A Helical Minibinder for Trypanosomatid Tubulin-Specific Chaperone A

The binder covered a long, mostly helical surface of tubulin-specific chaperone A from Trypanosomatidae, where nonpolar side chains lay among many charged ones. It was an 84-residue miniprotein that met this surface with two helices. All structures described here were computed, and their consequences for binding are predictions that no experiment has checked.

Target sequence: MSDSTEPTNRFASNLRQTEAPNEKTLRIKVSSLKRTIKDLEFAKREVEREQQRLEGYRQNDSDRVSQQAKVLDEAKMMVPDSVNRIMASLKDLSSYLEKEGSTVSNEELLELARAAISDGQAAVA

Starting binder sequence: MDDDDDDETIADFIEIMLLRLGEILDYSDYIIIRLRRMKKTPGNPEDYEEYIAFLRRAIIEWLEDIEELYRLIERIREKLRKRR

Backbone model:
Amino acid sequence: MSDSTEPTNRFASNLRQTEAPNEKTLRIKVSSLKRTIKDLEFAKREVEREQQRLEGYRQNDSDRVSQQAKVLDEAKMMVPDSVNRIMASLKDLSSYLEKEGSTVSNEELLELARAAISDGQAAVA
Amino acid sequence: MDDDDDDETIADFIEIMLLRLGEILDYSDYIIIRLRRMKKTPGNPEDYEEYIAFLRRAIIEWLEDIEELYRLIERIREKLRKRR
Repeated sequence: MSDSTEPTNRFASNLRQTEAPNEKTLRIKVSSLKRTIKDLEFAKREVEREQQRLEGYRQNDSDRVSQQAKVLDEAKMMVPDSVNRIMASLKDLSSYLEKEGSTVSNEELLELARAAISDGQAAVA
Repeated sequence: MDDDDDDETIADFIEIMLLRLGEILDYSDYIIIRLRRMKKTPGNPEDYEEYIAFLRRAIIEWLEDIEELYRLIERIREKLRKRR
């Protein structure tokens, strides 16, 4: 059972298609937040790889050092951008829960939303 | 509790469609940024394997968002048939 690279794809959406509009909205916001967390993790790994490549070029006196430093800088910029995307999604989901959470009867979905918020808060701490 | 089975309105569905379409567009922009970085960043094959794994995940999730948008469109069509 894979974590996030192979979502349950058959007709899991059939259950969600019978959901009320407030539950559909909540599930969309949960999925969006979870996706932004994974995207931040990728951005951080990219920085690590580009840093290692730069160090290797420096150790070899490569004429690529200046170009690789620019590549690393661009990779580093993706991290705060990804954090901002998490923070926006966190605010959006948290606000929705505060406003509309009492209208949602699906307790499993509410637990998914709370867990995603906790994960997002931890990711940007 | 609402009075009626049909308390979902076409306006409710349109609002959900706008939310889903916004998510699709925002993530499309993100994927474009990632593709441009991948084009600019030649590296060894292992670097590309991780980028490809990211893209496969991102595209699958993007396609799921589009599928959900299509299902919302089908529900609007059903509501319009009921109205005549």

The binder's first helix ran from target Pro21 and Ile28 to Glu74 and Met78, while its second lay along target Arg35, Lys38 and Phe42. Each variant was made from, and compared with, the baseline, meaning the best design so far. All changes refer to binder residues.

Arg34Tyr/Glu50Asp/Phe54Met was predicted to weaken binding greatly. All three original residues had packed against target Phe42, with Arg34 also pairing with target Glu46, and Glu50 with target Arg45 and Arg49. The variant could not be placed reliably, and no single change could be blamed.

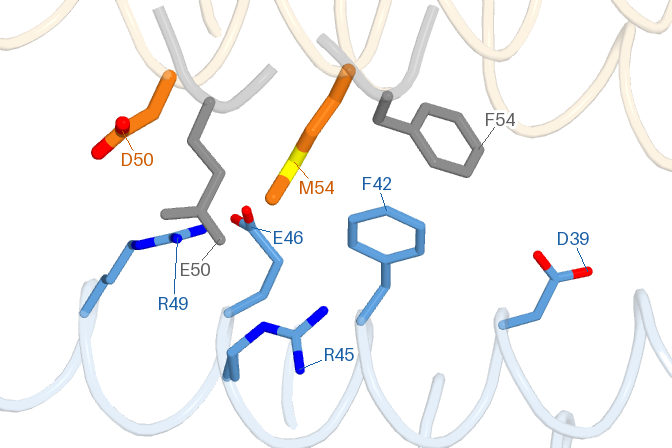
Glu50Asp and Phe54Met near target Phe42, Arg45 and Arg49, with old side chains in gray, new ones in orange and target residues in blue. Dashes in these pictures mark polar contacts in a single prediction; some don't hold up in repeat predictions, and the text doesn't count them.

Tyr30Arg/Arg34Tyr/Tyr51Ala came out far behind in the prediction. Binder Tyr30 had rested on target Asp39, Met78 and Arg85, and Tyr51 on target Phe42 and Glu46. No dependable complex emerged, perhaps because both rings were lost along with the Arg34 salt bridge.

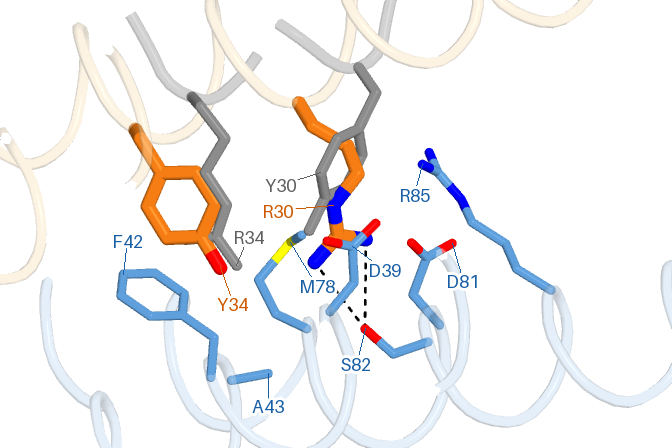
Tyr30Arg and Arg34Tyr beside target Asp39, Phe42, Met78 and Arg85.

Leu19Trp/Arg37Ala/Ile60Glu was predicted to be severely damaging, leaving the binding mode uncertain. In the first helix, Leu19 had packed on target Thr25 and Ile28, and Arg37 had formed salt bridges with target Glu46 and Glu74. Binder Ile60 had made no consistent target contact.

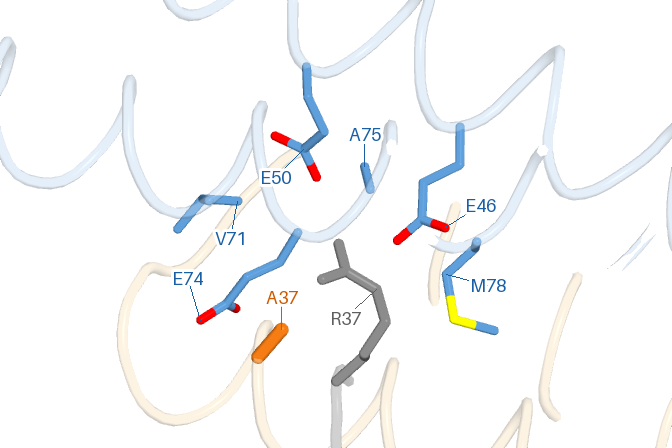
Arg37Ala, overlaid on the baseline pose, near target Glu46, Glu74 and Met78.

Asp26Glu left predicted binding essentially unchanged. The longer side chain turned a glancing contact with target Arg85 into a salt bridge, but binder Tyr30 lost its packing on target Met78. The effects may have cancelled, and the change was not kept.

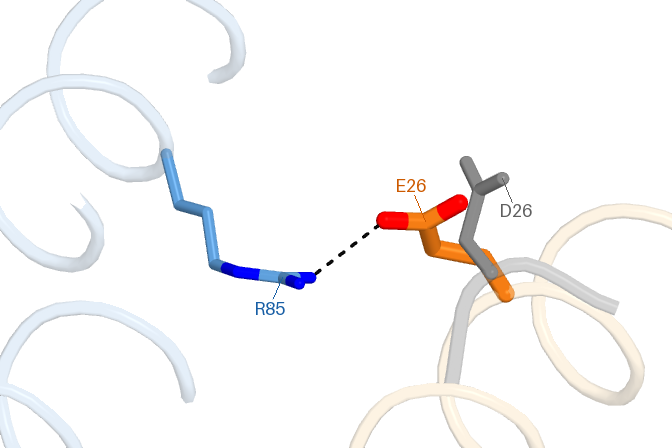
Asp26Glu beside target Arg85.

Glu50Lys was predicted to be tolerated, with no gain to justify keeping it. The lysine gave up the salt bridges to target Arg45 and Arg49 and only grazed target Phe42, while binder Thr41 picked up target Val71. These exposed ion pairs apparently contributed little overall.

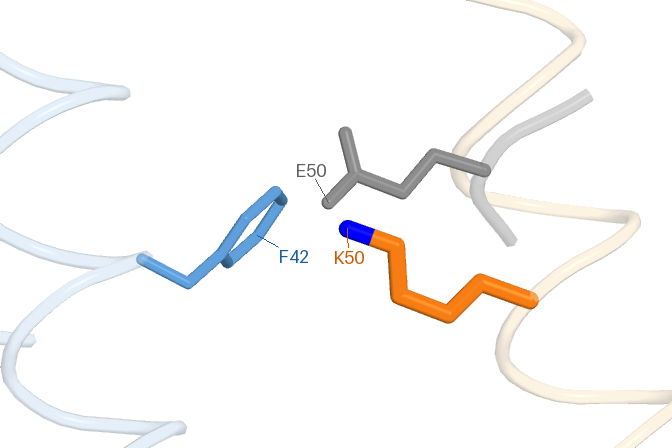
Glu50Lys near target Phe42, with the old binder overlaid on the new pose.

With Arg37His/Asn44Phe/Asp65Trp, the binder was predicted to bind far more weakly, and its position was unresolved. The changes removed the charge of Arg37 and the acid that had paired with target Arg35. Binder Asn44, in a loop, had only brushed target Arg53.

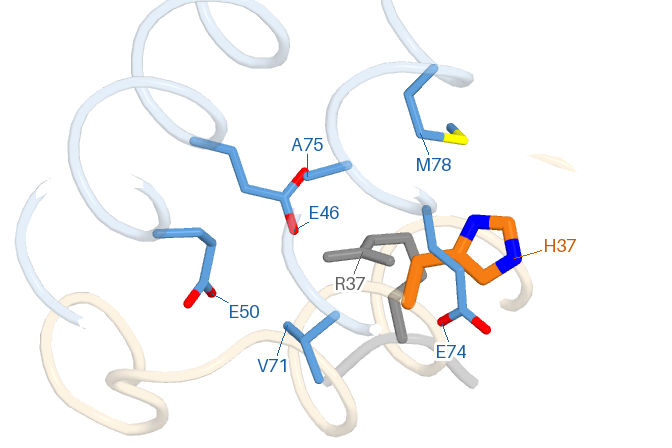
Arg37His, overlaid on the baseline pose, near target Glu46, Glu74 and Met78.

Leu19Ile/Arg57Tyr/Glu68Lys came out behind in the prediction. Binder Ile19 still packed on target Thr25 and Ile28, and position 68 had no regular partner before or after. Binder Tyr57 scarcely reached target Lys38 and lacked the arginine's salt bridge to target Asp39, a possible but unisolated cause.

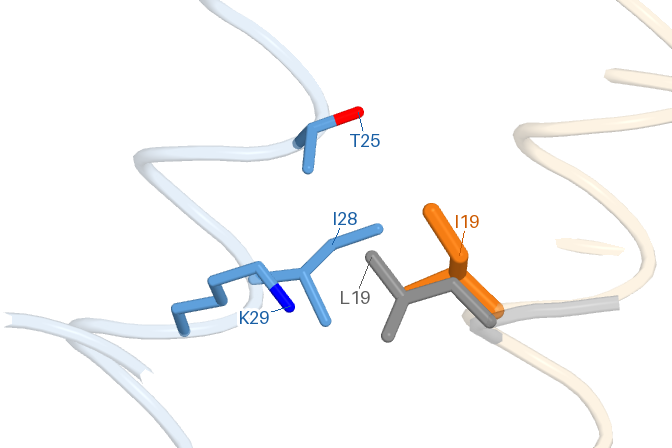
Leu19Ile against target Thr25, Ile28 and Lys29.

Tyr51Ala/Phe54Met/Glu61Tyr was predicted to weaken binding sharply. It took two rings of the second helix away from target Phe42 and removed the acid paired with target Lys38. Without a trustworthy model of the complex, these losses could not be separated.

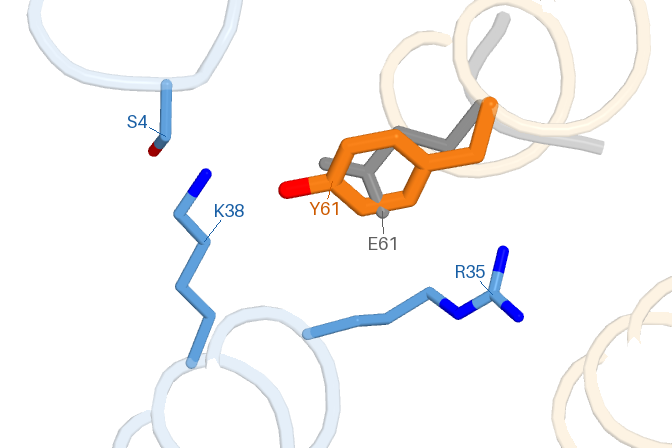
Glu61Tyr, overlaid on the baseline pose, near target Arg35 and Lys38.

Arg37Ala alone was predicted to be highly damaging and gave no reliable placement. Besides pairing with target Glu46 and Glu74, the arginine had packed on target Ala75 and Met78. Alanine offers neither charge nor reach, and this loss may have sufficed to explain both earlier variants that replaced Arg37.

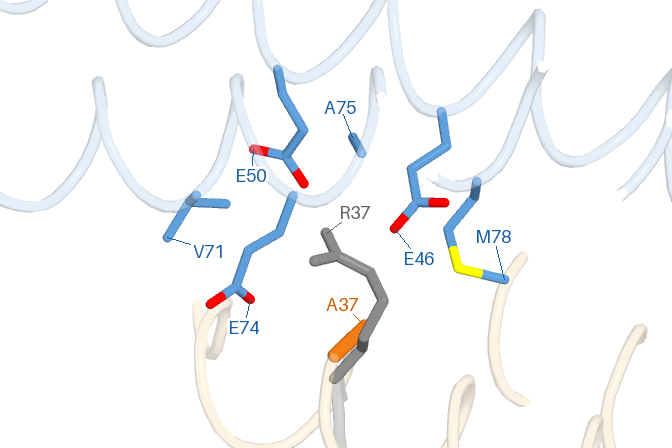
Arg37Ala near target Glu46, Glu74, Ala75 and Met78.

Tyr51His was predicted to weaken binding. The tyrosine had packed on target Phe42 and hydrogen-bonded to target Glu46, whereas histidine made only marginal contact with Glu46. The smaller, more polar ring presumably covered this patch less well.

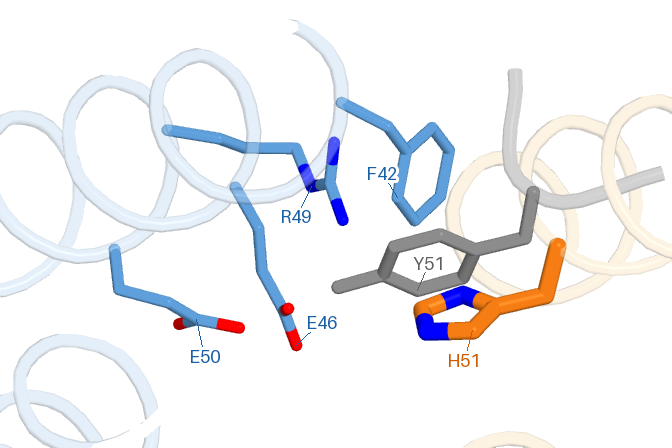
Tyr51His beside target Phe42 and Glu46.

Arg34Ala/Tyr51Asn/Phe54Tyr fell far behind in the prediction, with no well-defined complex. Each original side chain had touched target Phe42, and Arg34 and Tyr51 had also engaged target Glu46. Disturbing this cluster was the likely cause, although individual contributions remained unknown.

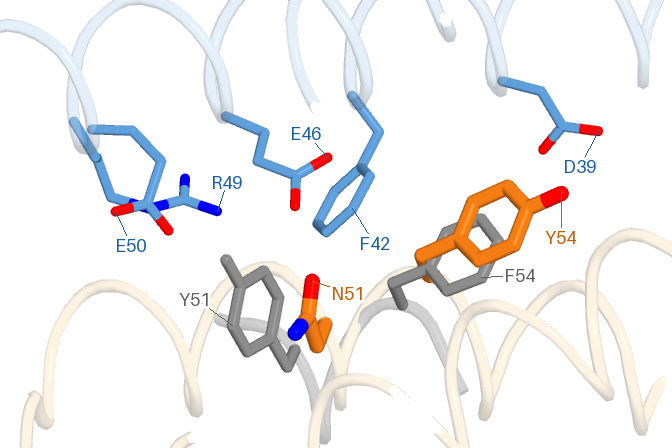
Tyr51Asn and Phe54Tyr, overlaid on the baseline pose, near target Phe42 and Glu46.

The Ile16Ser variant was predicted to bind more weakly, and its docking was uncertain. The isoleucine, early in the first helix, had packed on target Pro21 and Lys24. A small polar serine probably could not cover the proline ring and the lysine's hydrocarbon stem.

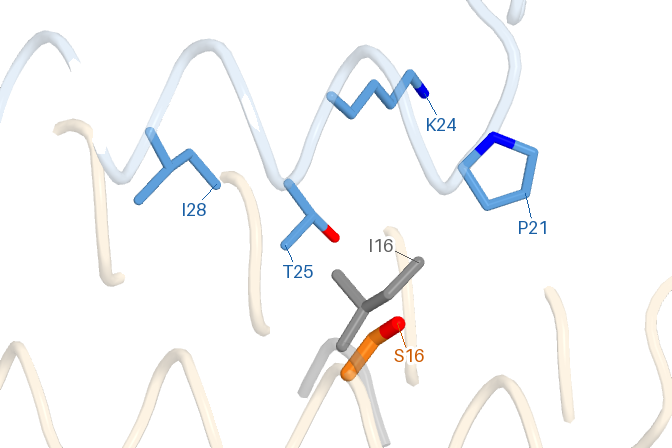
Ile16Ser near target Pro21 and Lys24.

Lys40Met came out behind in the prediction. At the end of the first helix, methionine still packed on target Glu74 but could not replace the lysine's salt bridge, suggesting that charge suited this acidic spot better. Binder Glu61 also lost its pairing with target Lys38.

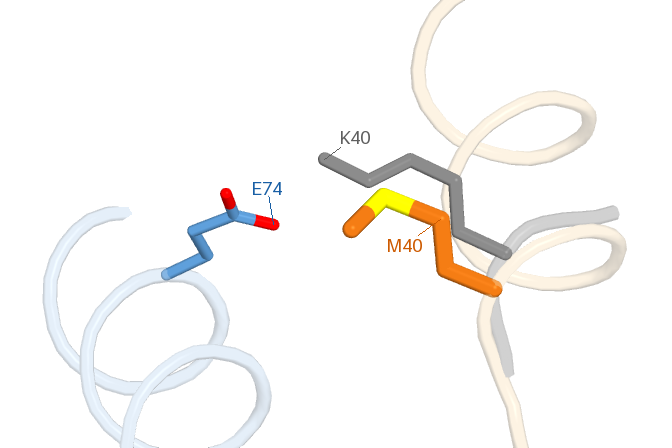
Lys40Met beside target Glu74.

Tyr30Phe/Glu50Trp/Arg75Ala was predicted to be damaging. Binder Trp50 packed on target Phe42, Arg45 and Arg49, but Phe30 retained only slight contact with target Asp39, and Ala75 lost the arginine's hydrogen bond to the target Gln17 backbone. Binder Arg37 also lost some packing, so the tryptophan's own effect was unclear.

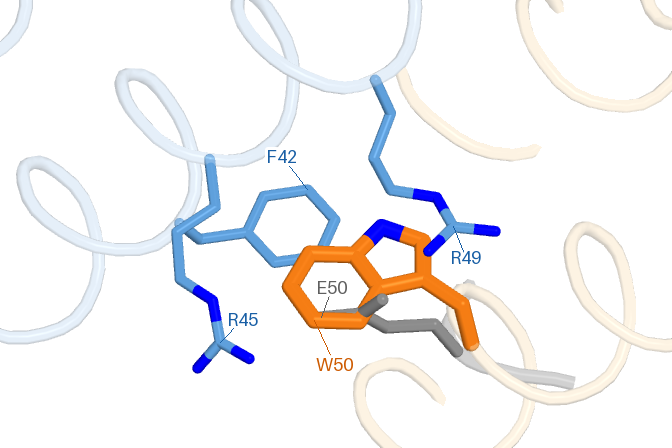
Glu50Trp against target Phe42, Arg45 and Arg49.

Phe54Met on its own was predicted to weaken binding and left the binder's placement in doubt. The phenylalanine had packed on target Phe42, and flexible methionine was presumably a poor substitute for a flat ring. This change may have contributed to the larger losses in the earlier variants containing it.

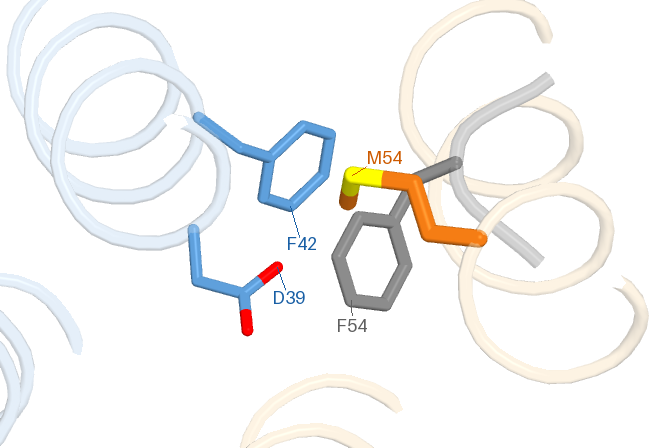
Phe54Met, overlaid on the baseline pose, near target Asp39 and Phe42.

Tyr51Ala alone also came out behind in the prediction. The binder shifted, leaving Ala51 faintly touching target Arg35 and breaking the salt bridges from binder Glu23 to target Arg35 and from binder Arg34 to target Glu46. The tyrosine ring thus seemed to help hold the binder in register at target Phe42.

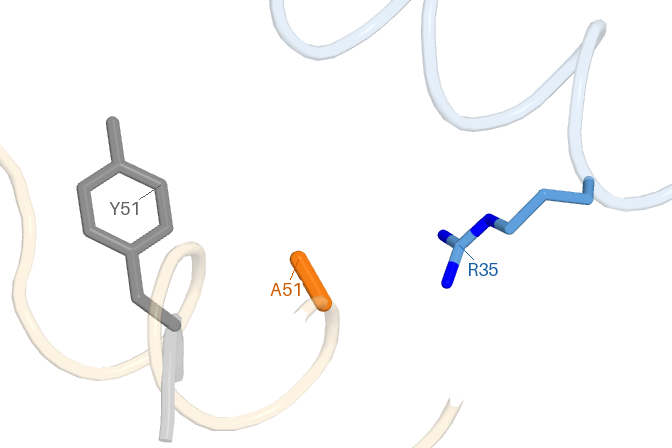
Tyr51Ala near target Arg35, with the old binder overlaid on the new pose.

Glu61Gly was predicted to weaken binding drastically, and no convincing complex remained. The glutamate had packed on target Arg35 and paired with target Lys38. That salt bridge had vanished in Glu50Lys without an overall penalty, so lost packing or glycine's tendency to destabilize helices may have mattered too.

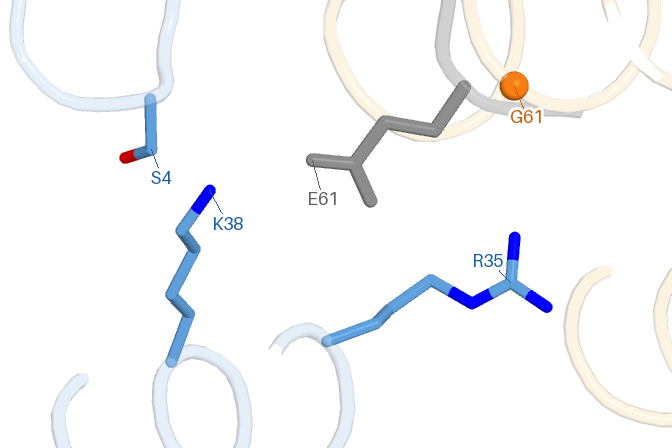
Glu61Gly, overlaid on the baseline pose, near target Arg35 and Lys38.

Ile16Val was predicted to strengthen binding and became the new baseline. Valine kept the packing on target Pro21 and Lys24, and binder Arg75 gained a hydrogen bond to the target Glu19 backbone. However, binder Tyr27 lost its hydrogen bond to target Asp39, and Tyr51 its packing on target Glu46. The contacts did not clearly explain the gain, although a smaller, still nonpolar side chain may have fitted better.

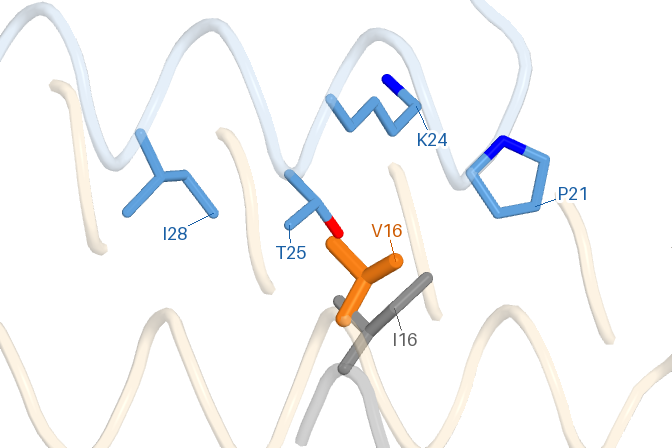
Ile16Val against target Pro21 and Lys24.

Glu8Gln/Phe13Trp/Asp47Gly, added to Ile16Val, was predicted to be advantageous and was retained. In this baseline, binder Phe13 had packed on target Pro21 and Lys24, and the larger tryptophan reached Ala20 as well. Binder Gln8 left target Ala20 and Pro21, and Gly47 gave up salt bridges to target Arg49 and Arg53. Elsewhere, binder Asn44 packed on target Arg53, Tyr27 regained its hydrogen bond, and Tyr51 lost its bond to target Glu46. Broader coverage by tryptophan was a plausible benefit, but no change was isolated.

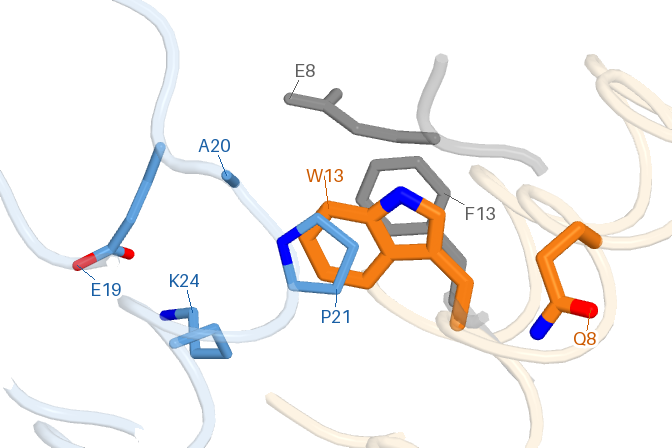
Phe13Trp and Glu8Gln beside target Ala20, Pro21 and Lys24.

The best design overall carried Glu8Gln/Phe13Trp/Ile16Val/Asp47Gly. It was predicted to bind far more tightly than the starting binder, with a confidently modeled interface.

Final binder sequence: MDDDDDDQTIADWIEVMLLRLGEILDYSDYIIIRLRRMKKTPGNPEGYEEYIAFLRRAIIEWLEDIEELYRLIERIREKLRKRR

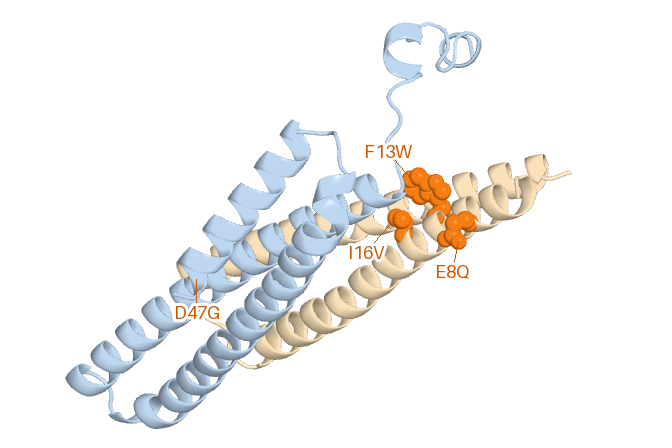
The final complex, with the target in pale blue, the binder in pale orange and side chains that differ from the start as orange spheres.

For this target, the predictions favored nonpolar cover at Pro21 and Lys24, with valine preferred at binder position 16 and tryptophan a plausible partner at 13. Around target Phe42, they favored tyrosine at binder position 51 and phenylalanine at 54. They also favored arginine at 37, which in the final model packed on target Met78 and hydrogen-bonded to the target Glu74 backbone, and glutamate at 61, facing target Lys38. Lysine was preferred to methionine at 40, although its salt bridge was absent from the final model. Binder Leu19, Tyr30, Arg34 and Asp65 remained in the interface but were never changed alone.

Exposed ion pairs were a less dependable guide, since adding one at binder position 26 and removing those at 50 made little predicted difference. The predictions argued against serine at 16, against histidine or alanine at 51 and methionine at 54, and most strongly against stripping away the side chain of binder Arg37 or Glu61.